Designing a helical minibinder against a Selaginella pentacotripeptide-repeat region

The chemical problem at this site was how to cover a helical surface that mixes aromatic and aliphatic side chains with polar and charged ones. A binder has to shield the greasy parts from water without burying polar groups that lack a partner. The target was the pentacotripeptide-repeat region of a PRORP domain-containing protein from Selaginella moellendorffii. All structures and binding outcomes here were computed, and none came from an experiment.

Target sequence: MEILRSQLRDLGRPDAQTLVAALKACGSVGALKDGKAIHGELCRFGWETSTPALVTCLVSFYAGCGGSGMADAQLVFDSGTRPGLITWNALVAGYGCQGEAVRGLEMFWLMVEQGVVPDGATFVSLLAACNHAGLVDECDRLWSVMVFRFGIRPSMNHYQCVTNALNRASKAMQ

Starting binder, 71 residues: NKKKKLLKILEKMIKKQLKTYKKFMKKLEKNDDDETKKKIKKEMEKQQDKQFDEMQEFKEKHLPELFSDDD

Computed backbone of the complex, before any changes:
């Protein structure tokens, strides 16, 4: 990390592959501050919006860090054009981990509206978020959407998330 | 009217999926033996696959009625 930071400071124009590698390294250790510095260098050289892979990496980095990074994840996402499944999943998962289940659901329906087909990872994130938030009716609806609308075969993680939400609702009534 | 009946059948299929999972998880909780747990998990997965396949066959059989705008 220190060597990468020094090289980035000394280089006048680093290539995109170097910055992507540095972002992935920051993401693996949750180094929000260092990743913000790399993002600043991307903006300084105008690389961010012309390279869809950088947008995906930045969104994944910020959403993975969570906390104050979620605002930056959303801003980077909004600046990109036609984000792909990995980018959408990163954003949805990030909101879910922050306890912002309603925001995660909003992003999911925008994803569907724009024609991006969700996968099993999308629904694990959504079901987990709704379970955490106690949104039992949304868990039931998401299950129906997953298996019927999108034909996604449920995994143990999907079953565990939805039944945990139902069990928690039953306990709260006692 | 026909669409509403088909959606009710779908809802029952989904409820059965969750009921089956809960049934097998109770069986797993009652057994400590690793070989018995493996057998229970294999049977659970077999039933889950069957239920999912039946739902997909139901969806394919009734696609026109389920996605009709004339209702």
């Amino acid at each position: 990390m220190e060597i990468l930071r020094s090289q980035l400071r000394d280089l006048g124009r680093p290539d995109a592959q170097t910055l992507v590698a540095a972002l992935k390294a920051c993401g693996s250790v949750g180094a929000l501050k260092d990743g913000k510095a790399i993002h600043g260098e991307l903006c300084r050289f105008g690389w961010e919006t012309s390279t869809p892979a950088l947008v995906t990496c930045l969104v994944s980095f910020y959403a993975g860090c969570g906390g104050s990074g979620m605002a930056d994840a959303q801003l980077v996402f909004d600046s990109g054009t036609r984000p792909g499944l990995i980018t959408w999943n990163a954003l949805v998962a990030g909101y879910g981990c922050q306890g912002e289940a309603v925001r995660g659901l909003e992003m999911f329906w925008l994803m569907v509206e724009q024609g991006v087909v969700p996968d099993g990872a999308t629904f694990v994130s959504l079901l987990a978020a709704c379970n955490h938030a106690g949104l039992v009716d949304e868990c039931d609806r998401l299950w129906s959407v997953m298996v019927f609308r999108f034909g996604i075969r449920p995994s143990m993680n999907h079953y565990q998330c939805v039944t945990n939400a139902l069990n928690r609702a039953s306990k709260a009534m006692q | 009217n026909k669409k509403k009946k088909l959606l009710k059948i779908l809802e029952k299929m989904i409820k059965k999926q969750l009921k089956t999972y809960k049934k097998f998880m109770k069986k797993l909780e009652k057994n400590d033996d690793d070989e018995t747990k493996k057998k229970i998990k294999k049977e659970m997965e077999k039933q889950q696959d069957k239920q999912f396949d039946e739902m997909q066959e139901f969806k394919e059989k009734h696609l026109p009625e389920l996605f009709s705008d004339d209702d």

In the starting model, binder helix 1 lay along target Trp143, Ser144, Phe148, Met156, Tyr159 and Thr163. Helix 2 shared some of these and also covered target Val147 and the loop from Gly151 to Pro154. A script chose the swaps, making each candidate from the running best.

Candidate 1. Gln17→Met, placed in helix 1 of the starting binder, shifted predicted binding favorably. Glutamine had hydrogen-bonded to target Trp143, whereas methionine packed against that residue and Pro154. Binder Tyr21 also reached target Gln160, while hydrogen bonds to the backbone of target Val147 and Arg149 disappeared. A flexible nonpolar chain probably suited the space between tryptophan and proline better than an amide. The swap was kept.

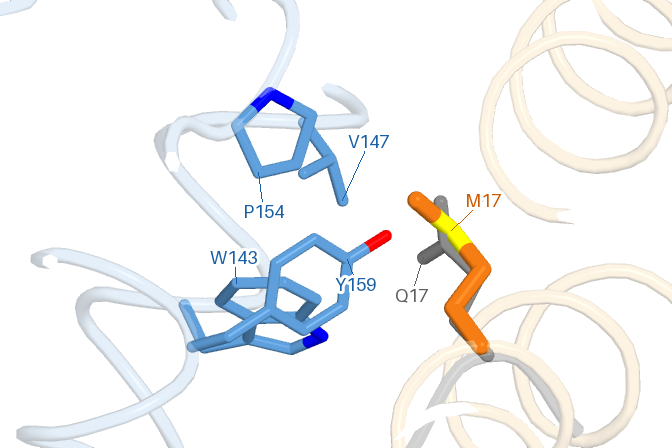
Gln17→Met, with the old side chain gray, the new one orange, and target Trp143, Val147, Pro154 and Tyr159 blue. Throughout, dashed lines are the polar contacts of just the one model drawn; the discussion ignores those that don't recur across predictions.

Candidate 2. Tyr21→Lys yielded a binder predicted to grip far less firmly than the running best. From helix 1, tyrosine had covered target Met156, Tyr159, Gln160 and Thr163, but the lysine variant could not be placed reliably. A slim, charged chain was presumably a poor substitute for a broad ring. Tyr21 stayed.

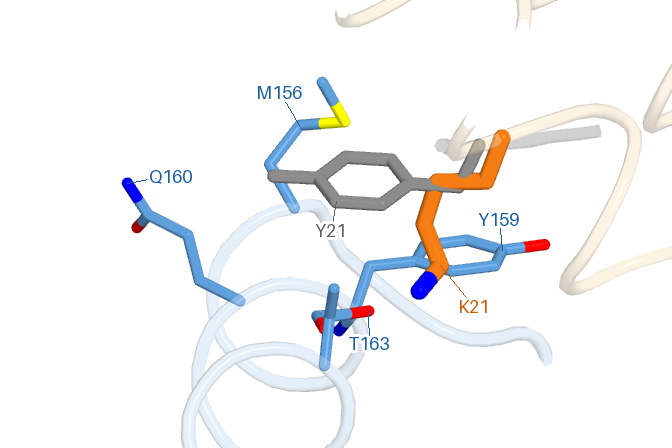
Tyr21→Lys laid onto the earlier pose, beside target Met156, Tyr159, Gln160 and Thr163.

Candidate 3. Gln48→Asn in helix 2 was expected to lower affinity sharply. Both amides rested against target Tyr159, and binder Ile14 even gained contact with target Phe148. Asparagine is one methylene shorter, but the contacts did not explain so large a penalty. The swap was dropped.

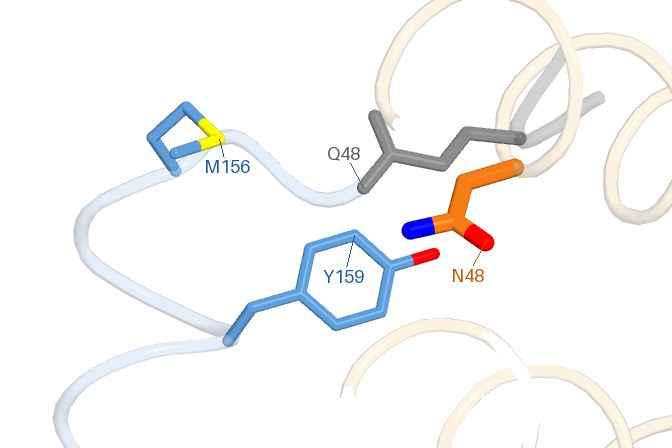
Gln48→Asn near target Met156 and Tyr159.

Candidate 4. With Lys22→Glu in helix 1, the variant roughly matched the running best in predicted binding. Either residue leaned on target Thr163 and hydrogen-bonded to Asn167, which suggested that the sign of the charge mattered little here. The running best was unchanged.

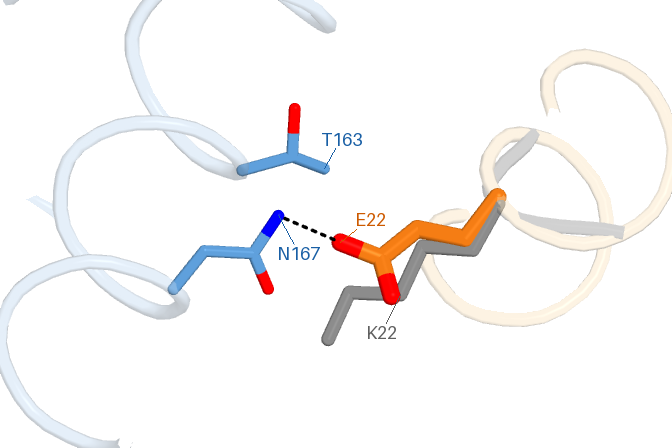
Lys22→Glu beside target Thr163 and Asn167.

Candidate 5. In the modelled complex, Lys59→Phe in helix 2 was a strongly affinity-reducing change. Lysine had both packed against target Phe148 and hydrogen-bonded to its backbone, while the variant had no dependable binding arrangement. Phenylalanine's side chain cannot donate that bond, which may have contributed. Lys59 was retained.

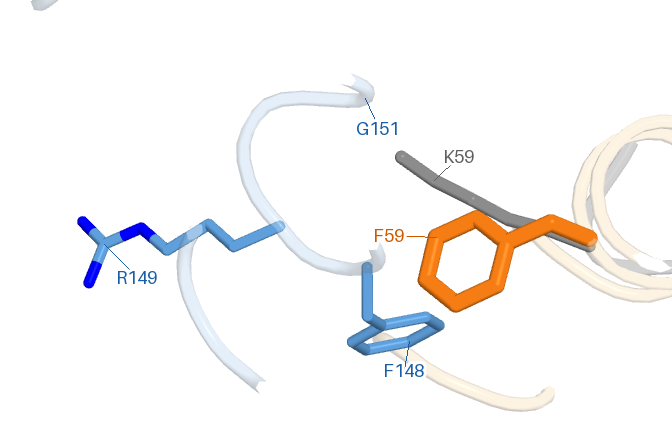
Lys59→Phe laid onto the earlier pose, with target Phe148, Arg149 and Gly151.

Candidate 6. Gln48→Glu versus the running best: the variant was predicted to bind more weakly. Contact with target Tyr159 persisted, so again the contacts offered no explanation. Taken with the asparagine result, this hinted that both glutamine's length and its neutrality mattered. Gln48 remained.

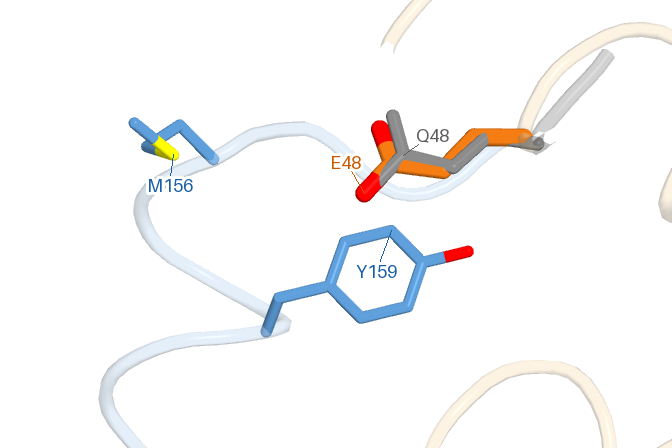
Gln48→Glu near target Met156 and Tyr159.

Candidate 7. Ile14→Leu, placed in helix 1, shifted computed binding favorably. In the running best, isoleucine had touched only target Val147. Leucine reached Trp143 and Ser144 too, and a backbone hydrogen bond to Trp143 appeared. The bonds to the backbone of target Val147 and Arg149 returned, although binder Leu18 lost target Tyr159 and binder Met55 lost Val147. Moving the branch point away from the backbone may have let the helix settle more comfortably. Leu14 was carried forward.

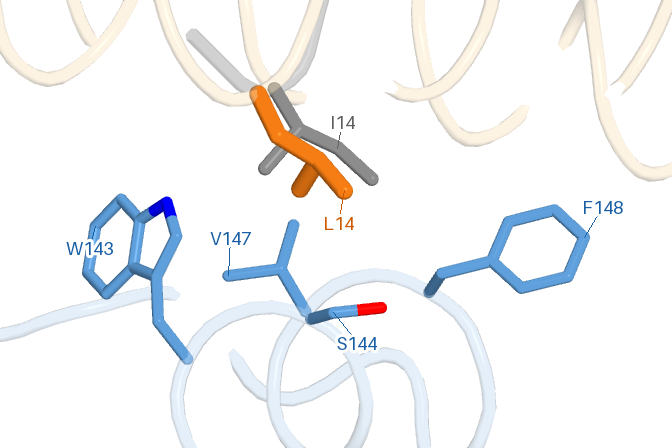
Ile14→Leu among target Trp143, Ser144, Val147 and Phe148.

Candidate 8. Phe58→His yielded a binder predicted to grip about as firmly as the running best. Neither ring made lasting contact with the target from this helix 2 position, which probably explained the indifference. The swap was not adopted.

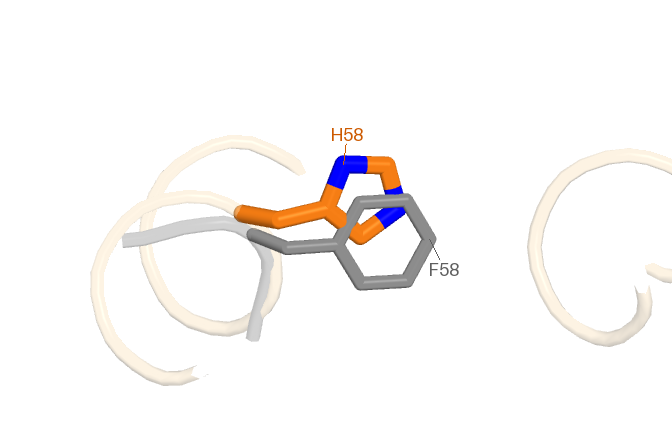
Phe58→His, with no target residue close enough to draw.

Candidate 9. Leu14→Ala, Tyr21→Phe and Lys59→Asn together were expected to lower affinity. Alanine kept the backbone bond to target Trp143 but gave up leucine's packing. Phenylalanine preserved all of tyrosine's partners. Asparagine still bonded to the backbone of target Phe148, but lost the packing there and the bond to Arg149. Shortening binder residues 14 and 59 looked the likelier cause, though no swap was isolated. None was kept.

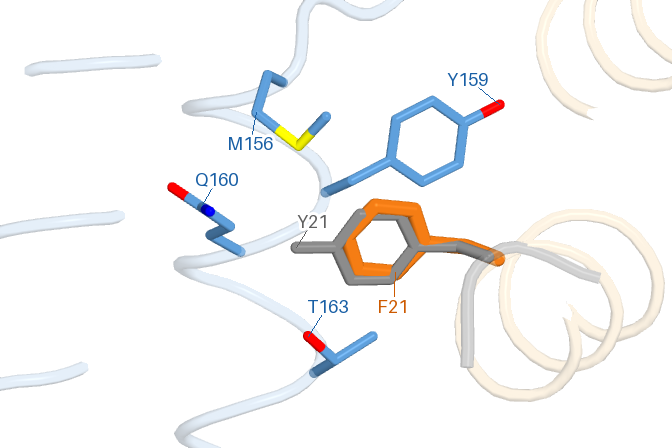
Tyr21→Phe against target Met156, Tyr159, Gln160 and Thr163.

Candidate 10. With Met44→Leu, Phe52→Arg and Leu66→Phe in helix 2, the running best remained by far the better predicted binder. Met44 had touched target Met156, Leu66 had touched target Phe148, and Phe52 had spanned target Val147 and the Gly151 to Pro154 loop. No trustworthy pose emerged for the variant. Putting arginine beside target Arg153 was a plausible problem, but the blame could not be divided. The set was discarded.

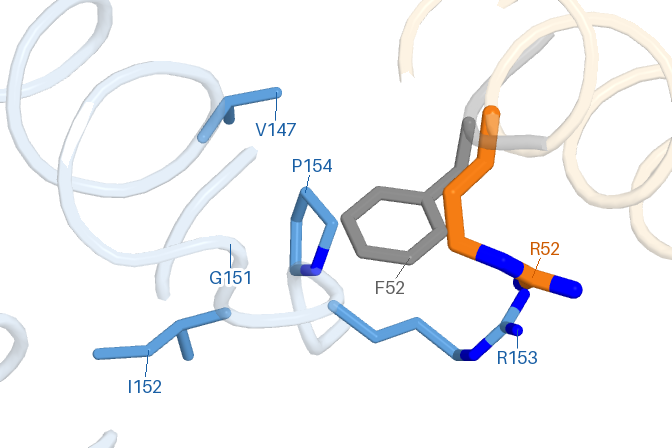
Phe52→Arg laid onto the earlier pose, with target Val147, Gly151, Ile152, Arg153 and Pro154.

Candidate 11. In the modelled complex, combining Met25→Ile, Lys59→Leu and Phe67→Tyr greatly reduced affinity. Residue 25, in helix 1, only grazed target Met156 either way. Leu59 still lay against target Phe148 but made neither of lysine's backbone bonds. Further along helix 2, Tyr67 and Leu66 both lost hold of Phe148, and binder Leu14 lost its bond to target Trp143. This fitted a need for a hydrogen-bond donor at position 59, although Tyr67 may have shared responsibility. The running best stood.

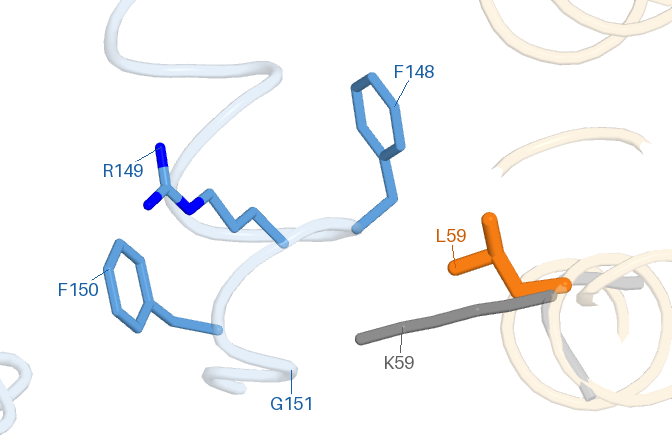
Lys59→Leu near target Phe148, Arg149, Phe150 and Gly151.

Candidate 12. Tyr21→Asp versus the running best: the variant's computed binding was much weaker. Aspartate kept contact with target Tyr159 and hydrogen-bonded to Thr163, but no longer covered Met156 or Gln160. Binder Lys22 also slipped off target Thr163. The new bond apparently could not repay the loss of the ring, and Tyr21 stayed.

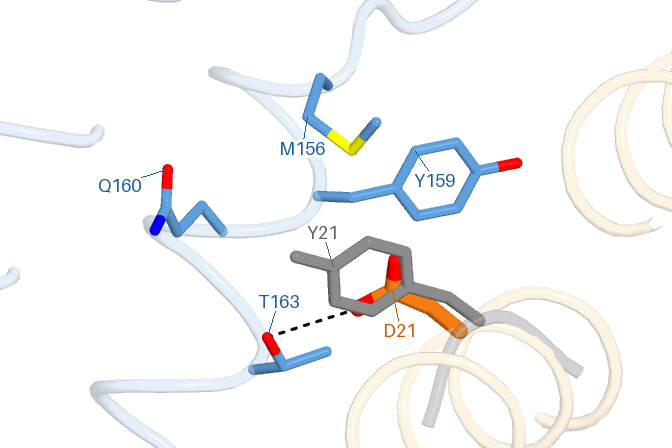
Tyr21→Asp beside target Met156, Tyr159, Gln160 and Thr163.

Candidate 13. Leu10→Phe, Met17→Tyr and Leu18→Val, placed together in helix 1, shifted predicted binding very unfavorably. Phe10 spread from target Phe148 onto Trp143 and Ser144. Tyr17 lost methionine's contacts with target Trp143, Val147 and Pro154, merely brushing Tyr159, while Val18 traded target Trp143 and Val162 for Leu166. Binder Leu14 lost much of its hold, and binder Glu11 came near the like-charged target Asp140. The bulkier rings may have displaced the helix. These swaps were dropped.

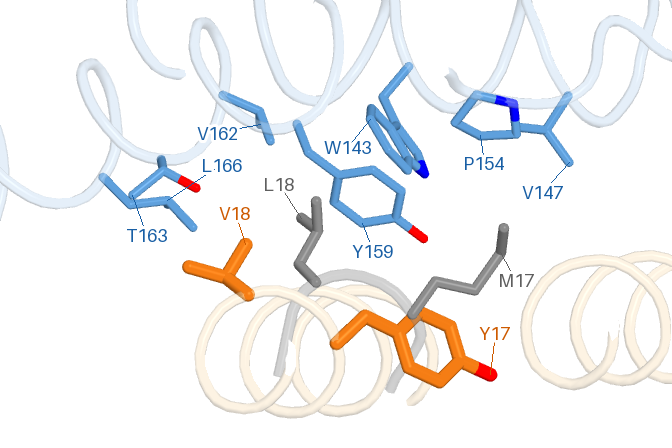
Leu18→Val and Met17→Tyr, with target residues including Trp143, Pro154, Tyr159, Thr163 and Leu166.

Candidate 14. With Leu10→Ala, Lys22→Glu and Lys23→Asp in helix 1, the variant was predicted to outperform the running best. Ala10 still touched target Phe148, and binder Leu7 and Met55 now joined it, although binder Lys59 lost its bond to target Arg149. Glu22 kept lysine's contacts, and residue 23 had no stable partner before or after. A smaller residue 10 may have let its neighbors close around Phe148. Lys22→Glu alone had been neutral earlier, but the combined charge change could also have contributed. All three were carried forward.

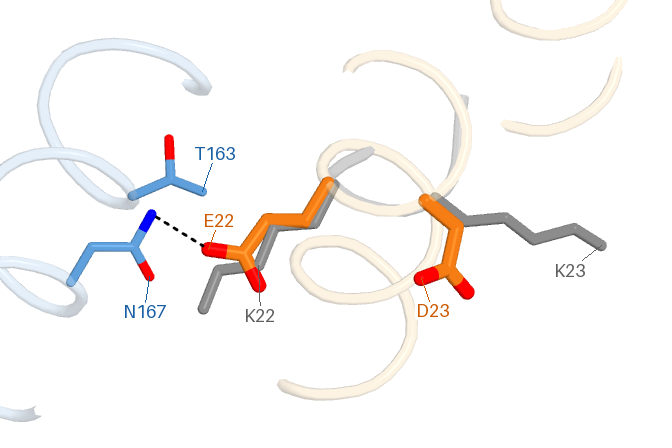
Lys22→Glu and Lys23→Asp, with target Thr163 and Asn167.

Candidate 15. Ala10→Phe, Tyr21→Gln and Leu66→Met were together expected to lower affinity substantially. Binder residues 10 and 66 both stayed on target Phe148, but Gln21 retained only target Tyr159 from tyrosine's patch. That echoed the other losses of the ring at position 21, without clearing the accompanying swaps. The set was rejected.

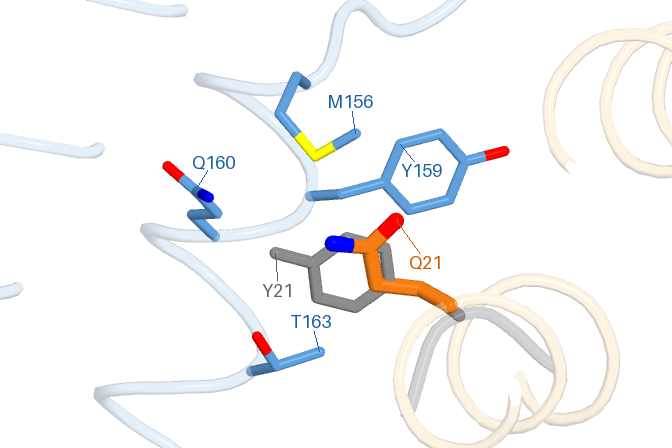
Tyr21→Gln beside target Met156, Tyr159, Gln160 and Thr163.

Candidate 16. With Leu14→Phe, the running best remained the better predicted binder. Phenylalanine kept leucine's packing partners and added target Phe148, but the backbone bond to Trp143 vanished, and binder Leu7 and Ala10 came away from Phe148. Renewed contacts from binder Leu18 and Lys59 did not compensate. The ring probably crowded its neighbors, and Leu14 was retained.

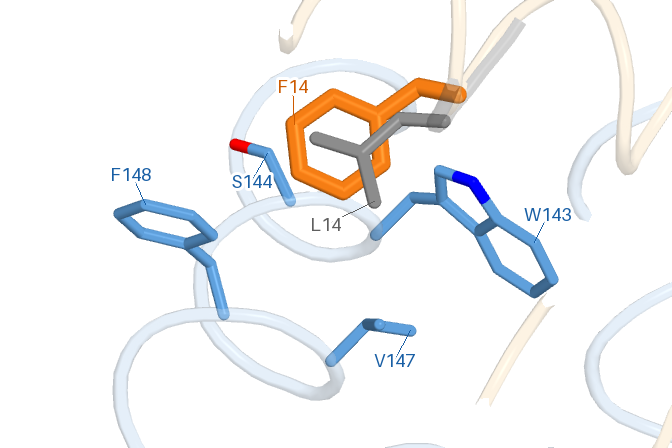
Leu14→Phe among target Trp143, Ser144, Val147 and Phe148.

The overall best was candidate 14, carrying Leu10→Ala, Ile14→Leu, Gln17→Met, Lys22→Glu and Lys23→Asp. It was predicted to bind far better than the start, with a confidently modelled interface.

Final sequence: NKKKKLLKIAEKMLKKMLKTYEDFMKKLEKNDDDETKKKIKKEMEKQQDKQFDEMQEFKEKHLPELFSDDD

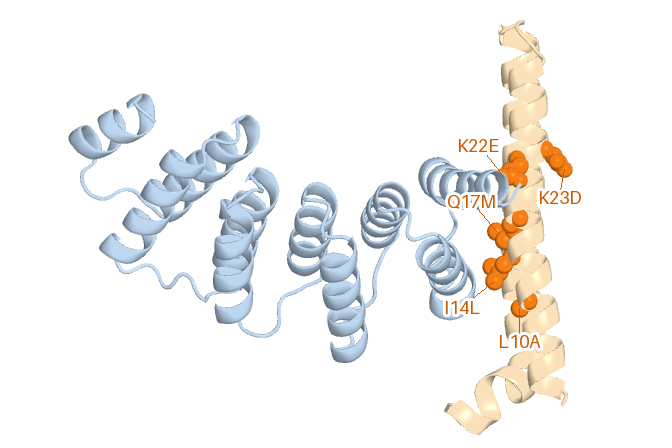
The final complex, with the target pale blue, the binder pale orange and side chains that differ from the start as orange spheres.

For this target, the predictions favor medium-sized nonpolar side chains over Trp143 and Val147, namely leucine at binder position 14 and methionine at 17. They favor an aromatic ring at 21 to cover target Met156, Tyr159, Gln160 and Thr163, with glutamine nearby at 48. Around target Phe148, they favor Lys59, which both packs and hydrogen-bonds, supported by binder Leu7, Ala10, Met55 and Leu66. The best model also has binder Phe52 on the target loop and Asp49 and Asp53 salt-bridged to target Arg153, though none of these was tested alone. Binder positions 22 and 58 tolerated the swaps tried. The predictions argue against charged or polar replacements for the ring at 21, a shorter or acidic residue at 48, a purely nonpolar residue at 59, and extra aromatic bulk at 14 and possibly at 10 and 17.